The binder covers a largely helical patch on a DUF1819 domain-containing protein from Empedobacter, where greasy side chains lie among acidic and small polar ones.

Target sequence: MGKYSKDYKFSLTAGALLLDEMILVNQWLLDNEVSIDKFQLEVLGKDRLKTSKREFAEIKIRINSLSEVERLFLSETTMENKKLICYLSCIRSYRIFREFIDDILIDKLSIFDFNVTDYDYQKFFNDKADQNAKIEQLAQSTKDKVKQVTFRILTQAGLLDDQKNRTIIKPFLDFSIQGLLSADDLKYLLQ

Starting minibinder, 63 residues: MSKRRRLLIELYILLIEQTAKNIEERIKSAEEAGGFTDEDIKKIKQLAEAIMEYIKELKEAMK

Backbone model:
């Protein structure tokens, strides 16, 4: 569990899965053999990637949640596996997002319920707010954005069909990603 | 050798090891269940094929 952040961080609202950004930044770091700490947005050129400072701060956190072998895998693997690795970086980086999968998605699958309702999300969020003053004290706009981005990440990663129907999809995992990931990581991929 | 090449070698060694462990676990599970189904045999064959592909990729990375 050391690789899963224990902090409640709401900065995920800066951007959803950030798939294209994660792929491009990770590839540049591998090609130039440098750490993300030495990376500056200016080296990518503004025409290739429009990334705000806010979004880049999140890309840095998410890349740092991945091992060097996982970052190589992100570079070399299929597009479907790239989505799942970026999703896993969100699971590792954002406790509020990870707990939504734990408390809602995994629970619903255990009873063969594949629909996520507004009530499910509202109950989840209210329970967390009751247990944590920082969550309770968030501005309503932030609470709304956390919800929006949570469903957008899940949809972009292929774990929901879309943000409106919210039907849970168990992803297909080929043997390469199964071999790469721990049992805890595979749990968050609904396996 | 380059960092990328070293990481490729590391990745494919990891994949080979984990896939072999997956075969062992499936064999143990089938023995505990009283025998092998057709699906068990199909999956074991697919895992063995994956190992051979990873060995090919490992050899290429070691060139």
């Amino acid at each position: 569990m050391g690789k899963y952040s224990k902090d409640y961080k709401f900065s995920l609202t800066a951007g959803a899965l950030l798939l294209d950004e994660m792929i491009l930044v990770n590839q540049w770091l591998l090609d130039n053999e440098v750490s993300i700490d030495k990376f500056q947005l200016e080296v990518l050129g503004k025409d290739r990637l429009k990334t705000s400072k806010r979004e880049f701060a999140e890309i840095k956190i998410r890349i740092n949640s991945l091992s060097e072998v996982e970052r190589l895998f992100l570079s070399e693997t299929t597009m479907e596996n790239k989505k799942l690795i970026c999703y896993l970086s969100c699971i590792r980086s954002y406790r509020i997002f990870r707990e939504f999968i734990d408390d809602i998605l995994i629970d619903k699958l255990s009873i063969f319920d594949f629909n996520v309702t507004d009530y499910d999300y509202q109950k989840f969020f209210n329970d967390k707010a009751d247990q944590n003053a920082k969550i309770e004290q968030l501005a309503q706009s932030t609470k709304d954005k956390v919800k929006q981005v949570t469903f957008r990440i899940l949809t972009q990663a292929g774990l929901l069909d879309d943000q409106k129907n919210r039907t849970i999809i168990k992803p297909f995992l080929d043997f390469s990603i199964q071999g790469l990931l721990s049992a805890d990581d595979l749990k968050y991929l609904l396996q | 050798m380059s960092k990328r090449r070293r990481l490729l070698i590391e990745l494919y060694i990891l994949l080979i090891e984990q896939t072999a462990k997956n075969i062992e676990e499936r064999i143990k599970s089938a023995e505990e269940a009283g025998g092998f189904t057709d699906e068990d045999i199909k999956k074991i064959k697919q895992l063995a094929e994956a190992i051979m592909e990873y060995i090919k990729e490992l050899k290429e990375a070691m060139k």

The binder's first helix runs across target Glu68, Val69, Leu72, Phe73 and Glu76, then on to Ser176, Gly179 and Leu180. Its second helix meets target Phe175 and Ser176. All structures and binding outcomes here are computed, not measured. Each candidate makes substitutions in the binder and is compared with the incumbent, the best design so far.

What is the verdict on L11Y with Y54Q?

Prediction: Highly detrimental. In the incumbent, Leu11 sits against target Val69, Leu72 and Phe73, while Tyr54 on the second helix hydrogen-bonds to the backbone of target Ser176. The candidate has no reliable placement. Tyrosine may be too bulky for the greasy cluster, but either substitution could be responsible.

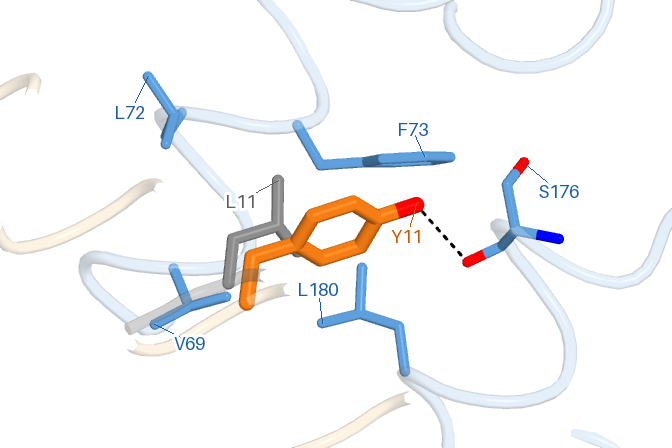
L11Y is shown with the old side chain in gray, the new in orange, and target residues including Val69, Leu72 and Phe73 in blue. Each close-up shows one of several predicted models, with close polar atoms joined by dashes; only those that persist from model to model count as bonds in the text.

Is the interaction likely to be reinforced by L14V?

Prediction: No, likely undermined. Leu14, on the first helix, rests against target Leu180, whereas valine only grazes target Gly179. With one carbon fewer, it probably cannot span the gap.

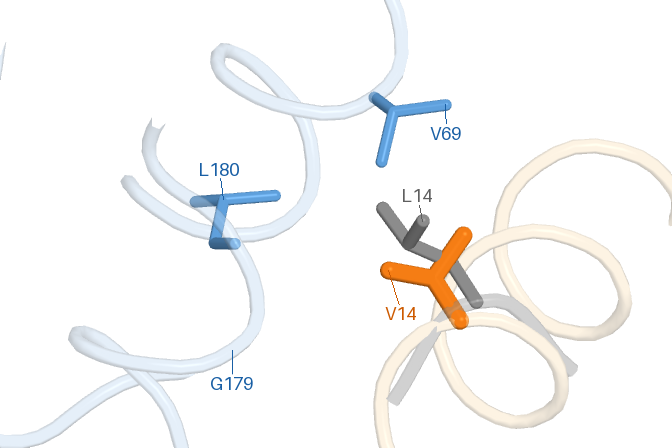
L14V is shown with target Val69, Gly179 and Leu180.

If Q18N were made, would you expect a stronger or weaker binder?

Prediction: Stronger. Gln18, further along the first helix, simply leans on target Gly179. Asparagine keeps that contact and adds a hydrogen bond to the glycine's backbone, while binder Leu15 gains contact with target Leu180. Glycine leaves its backbone accessible, and the shorter amide seems better placed to use it. This candidate becomes the incumbent.

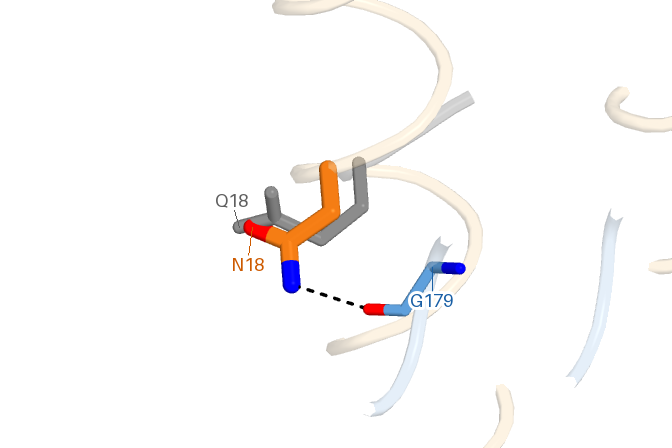
Q18N is shown with target Gly179.

Does L7N with L8I hurt binding?

Prediction: No, binding is essentially unchanged. Leu7 touches target Glu68 and Leu72, but asparagine keeps only Leu72, and position 8 trades Leu72 for Glu76. The binder shifts: its Lys3 swaps a salt bridge with target Glu68 for one with Glu33 and also reaches Asp31, while its Glu10 and Leu11 leave target Val69. Gains and losses apparently balance, and the incumbent stays.

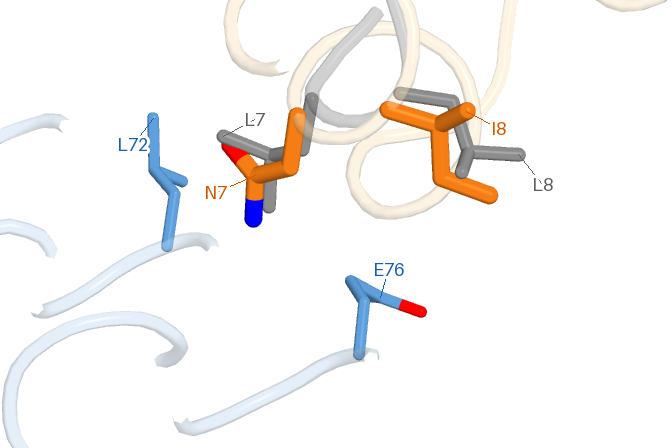
L7N and L8I are shown with target Leu72 and Glu76, the old binder laid onto the new pose.

Would swapping the incumbent for the L7V variant improve our hit?

Prediction: No, a large setback. Valine keeps the leucine's contacts with target Glu68 and Leu72 and even adds Val69, but its neighbours suffer. Binder Glu10 leaves Val69 and lies near the like charge of target Glu68, Leu11 loses target Leu72, and Lys3 loses target Glu33. Branching next to the backbone may seat the helix less comfortably.

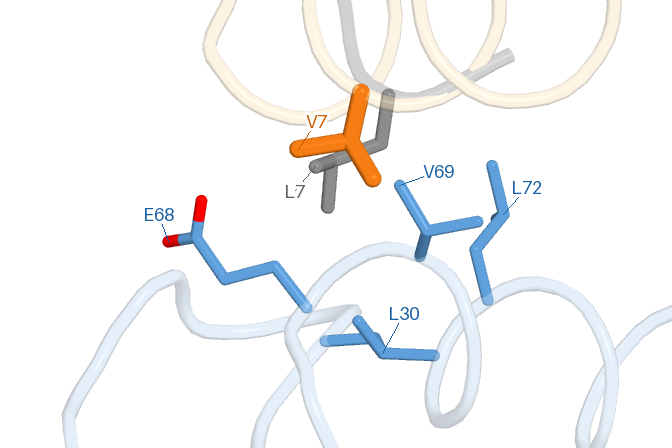
L7V is shown with target Glu68, Val69 and Leu72.

True or false: R4T with L14Y strengthens binding.

Prediction: False; binding gets much weaker. Arg4, near the start of the first helix, lies against target Leu72 and forms a salt bridge with Glu76. Leu14 by now only brushes target Val69, Gly179 and Leu180. No dependable pose emerges for the candidate, so the lost charge and the added ring both remain suspects.

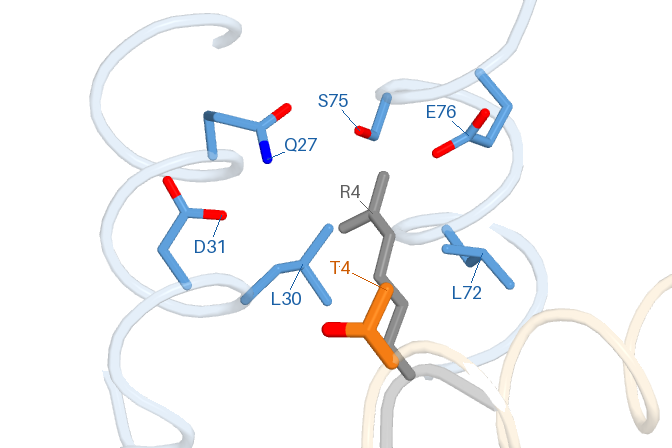
R4T is shown with target residues including Leu72 and Glu76.

What is the verdict on L7M with L15Y?

Prediction: Strongly detrimental. Leu7 covers target Glu68 and Leu72, and Leu15 lies over target Ser176, Gly179 and Leu180. The candidate finds no convincing position. A ring may crowd the close approach to the glycine, though the flexible methionine could also contribute.

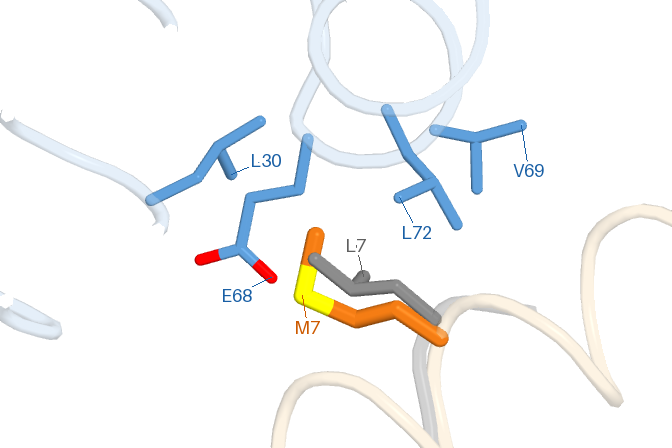
L7M is shown with target Glu68, Val69 and Leu72.

Is the interaction likely to be reinforced by R4S with A50S?

Prediction: No, likely badly undermined. Serine cannot reproduce the salt bridge from Arg4 to target Glu76. On the second helix, the other serine puts a hydroxyl where Ala50 meets the ring of target Phe175. Both changes could be costly, but the modelled complex is too uncertain to separate them.

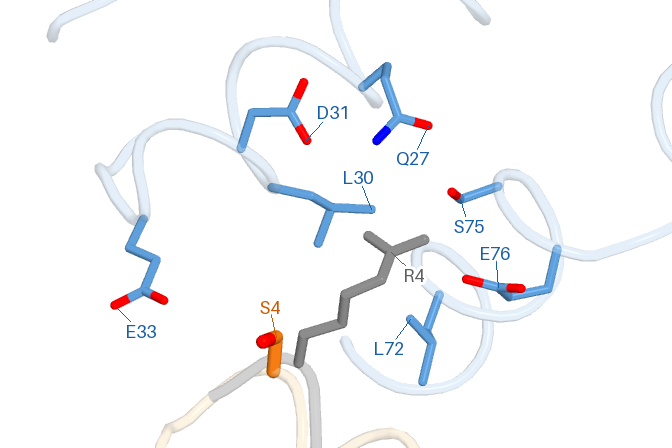
R4S is shown with target residues including Asp31, Leu72 and Glu76.

If L8K were made, would you expect a stronger or weaker binder?

Prediction: Neither; comparable to before. Leu8 touches target Leu72. Lysine preserves that contact and adds a salt bridge to target Glu76. Such a bridge may gain little when it must compete with water, and the incumbent stays.

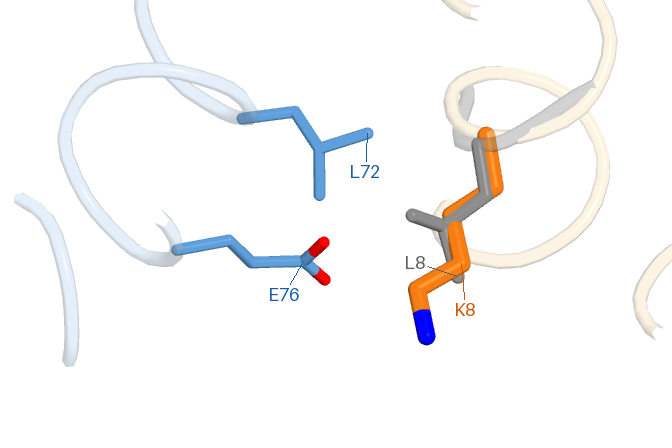
L8K is shown with target Leu72 and Glu76.

Does L15F hurt binding?

Prediction: Yes, it hurts greatly. Leucine fits against target Ser176, Gly179 and Leu180, but with phenylalanine the binder cannot be placed with any certainty. This substitution stands alone and echoes the earlier tyrosine, suggesting that position 15 lacks room for an aromatic ring.

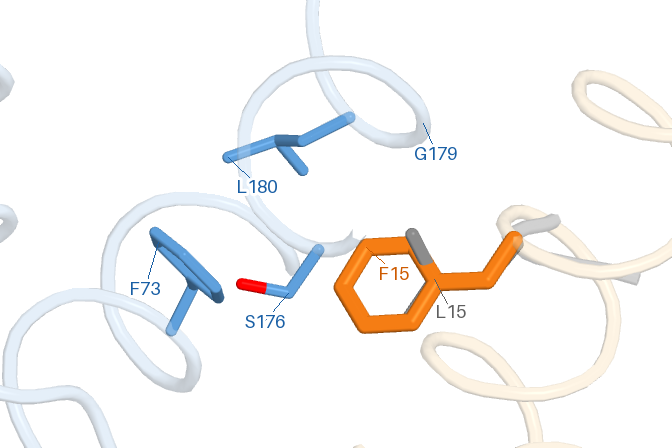
L15F is shown with target Phe73, Ser176, Gly179 and Leu180.

Would swapping the incumbent for the Y54F variant improve our hit?

Prediction: Yes, an improvement. Removing the hydroxyl gives up the hydrogen bond to the backbone of target Ser176, and the ring now settles against both Phe175 and Ser176. Nonpolar contact seems worth more here than that bond. The candidate takes over as incumbent, carrying Q18N and Y54F.

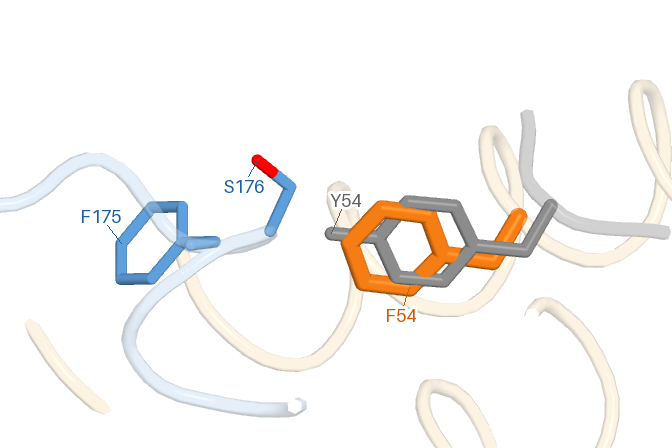
Y54F is shown with target Phe175 and Ser176.

True or false: L8M strengthens binding.

Prediction: False; binding is essentially unchanged. Methionine keeps the leucine's contact with target Leu72 and extends to Glu76. As with lysine, the extra reach brings no clear benefit, so position 8 appears tolerant. Leu8 stays.

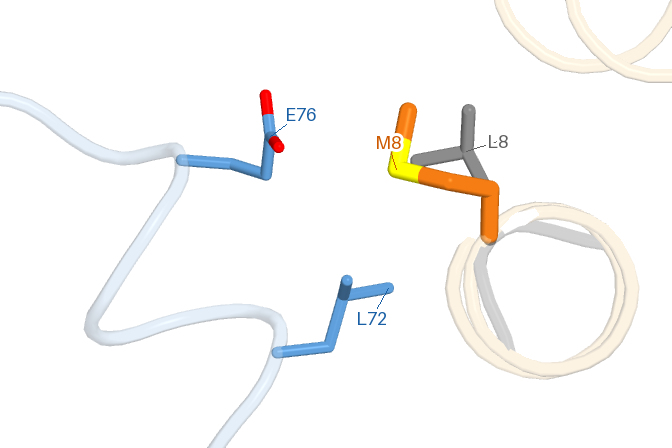
L8M is shown with target Leu72 and Glu76.

What is the verdict on R4Q with L11T?

Prediction: Severely detrimental. In this incumbent, Arg4 forms salt bridges with target Asp31 and Glu76, and Leu11 nestles among target Val69, Leu72 and Phe73. Glutamine removes the charge, while threonine offers the greasy cluster a smaller, more polar partner. No trustworthy pose results, and either change could explain it.

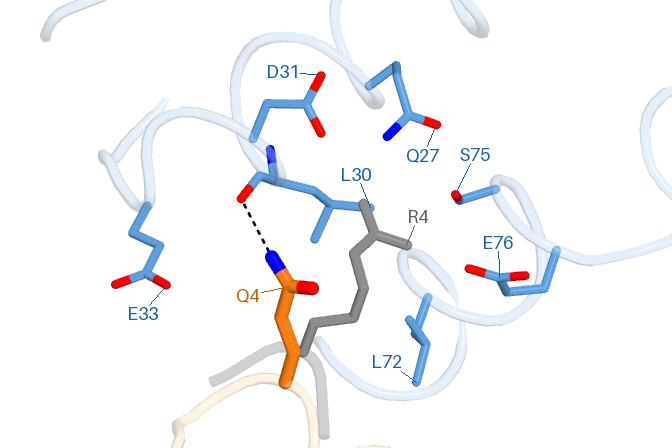
R4Q is shown with target residues including Asp31, Leu72 and Glu76.

Is the interaction likely to be reinforced by L7K?

Prediction: No, likely undermined by a wide margin. Lysine abandons the leucine's place against target Glu68 and Leu72 for a salt bridge with Asp31, and the binder shifts. Its Lys3 loses target Glu33 and Glu68, its Leu8 loses target Leu72, and its Glu10 approaches the like-charged Glu68. The new bridge seems to come at the price of the helix's seating.

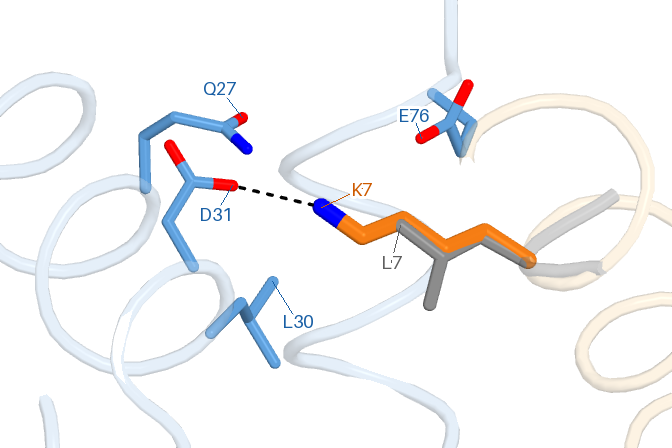
L7K is shown with target Gln27, Leu30, Asp31 and Glu76, the old binder laid onto the new pose.

If R6K were made, would you expect a stronger or weaker binder?

Prediction: Neither; much as before. Arginine and lysine both lack a lasting target contact at this first-helix position, and the charge is conserved. The incumbent stays.

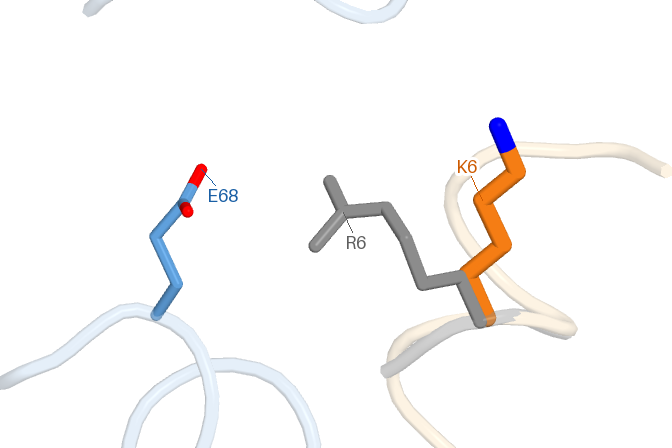
R6K is shown with target Glu68.

Does L14I with L15Q hurt binding?

Prediction: No, it helps. Where Leu14 makes only glancing contacts, isoleucine sits against target Val69 and Leu180. Gln15 gives up the leucine's contact with Leu180, stays on Gly179 and hydrogen-bonds to the backbone of Ser176. Binder Lys3 loses target Glu33 and Leu11 loses target Leu72, apparently an affordable cost. The pair may divide the greasy and polar work more suitably, though neither can be credited alone. Both join the incumbent.

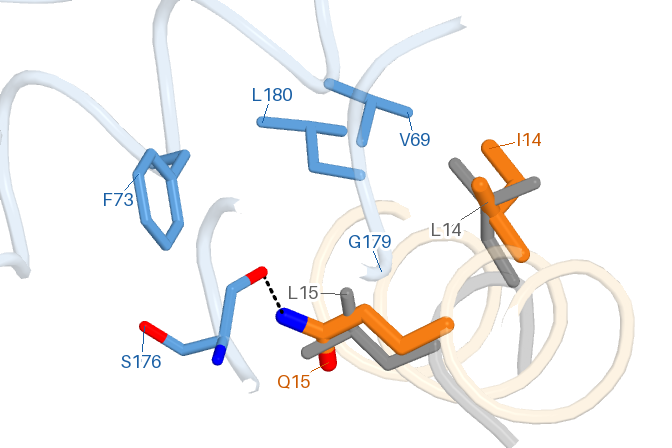
L14I and L15Q are shown with target Val69, Ser176, Gly179 and Leu180.

Would swapping the incumbent for the variant with L7A and L11I improve our hit?

Prediction: No, a major setback. Alanine keeps target Leu72 but loses Glu68, and binder Lys3 loses its salt bridge to that glutamate. Ile11 touches more than Leu11 does, adding target Leu72 and Leu180 to Val69 and Phe73. More contacts need not mean a better fit, though the cost cannot be assigned to either substitution.

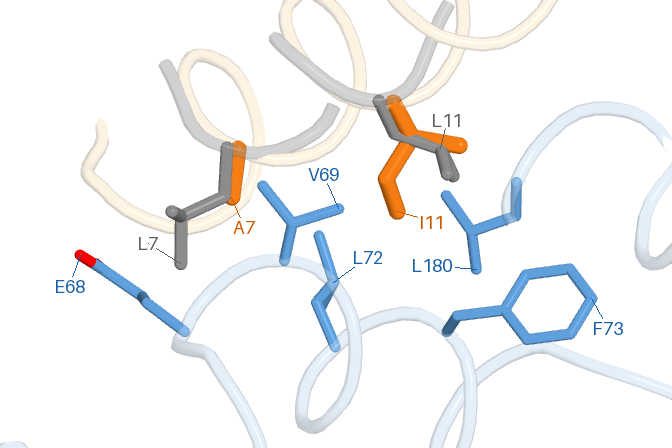
L7A and L11I are shown with target Glu68, Val69, Leu72, Phe73 and Leu180.

True or false: Q15A with L47Y strengthens binding.

Prediction: False; binding gets far weaker. Alanine still touches target Gly179 but cannot make the glutamine's hydrogen bond to Ser176. On the second helix, Tyr47 meets target Phe175 just as Leu47 does. The missing bond is the visible loss, although the tyrosine's bulk may also matter.

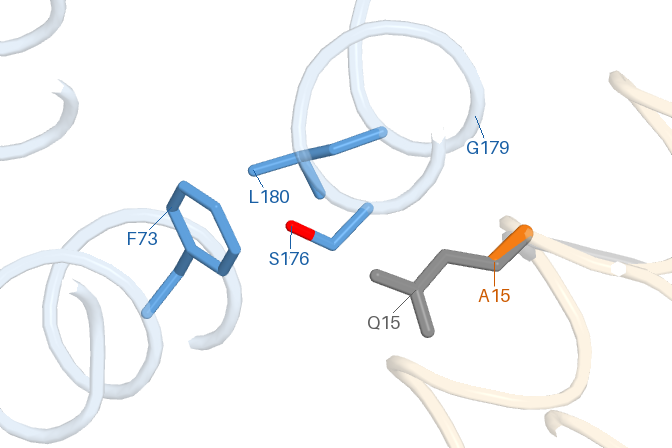
Q15A is shown with target Phe73, Ser176, Gly179 and Leu180.

The best design overall carries L14I, L15Q, Q18N and Y54F. It is predicted to bind far better than the start, with a confidently modelled interface.

Final sequence: MSKRRRLLIELYIIQIENTAKNIEERIKSAEEAGGFTDEDIKKIKQLAEAIMEFIKELKEAMK

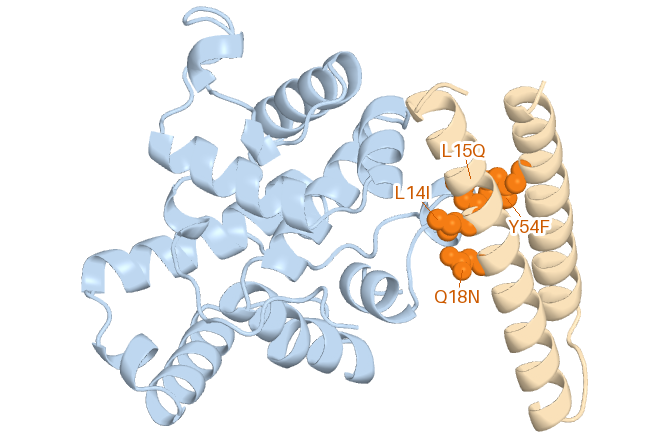
The whole final complex is shown with the target in pale blue, the binder in pale orange and the changed side chains as orange spheres.

What, then, does this target want? At the start of the first helix, the predictions favor keeping positive charges, with binder Lys3 facing target Glu68 and Arg4 facing Glu76. Along target Val69, Leu72, Phe73 and Leu180, they favor medium-sized aliphatic side chains: binder Leu7, Leu11 and Ile14. The evidence for Arg4, Leu11 and Ile14 comes only from paired substitutions. At position 7, only asparagine, alongside L8I, matches leucine, perhaps because the two branch alike.

Further along, the predictions favor amides, with binder Gln15 and Asn18 bonding to the backbones of target Ser176 and Gly179, and the unchanged Asn22 bonding to target Gln178. On the second helix, they favor a largely nonpolar cradle for target Phe175, where binder Phe54 joins Gln46, Leu47 and Ala50.

Binder position 8 accepts varied side chains and position 6 accepts lysine, without predicted gain. The changes to avoid are an aromatic ring at 15, valine or lysine at 7, and valine at 14.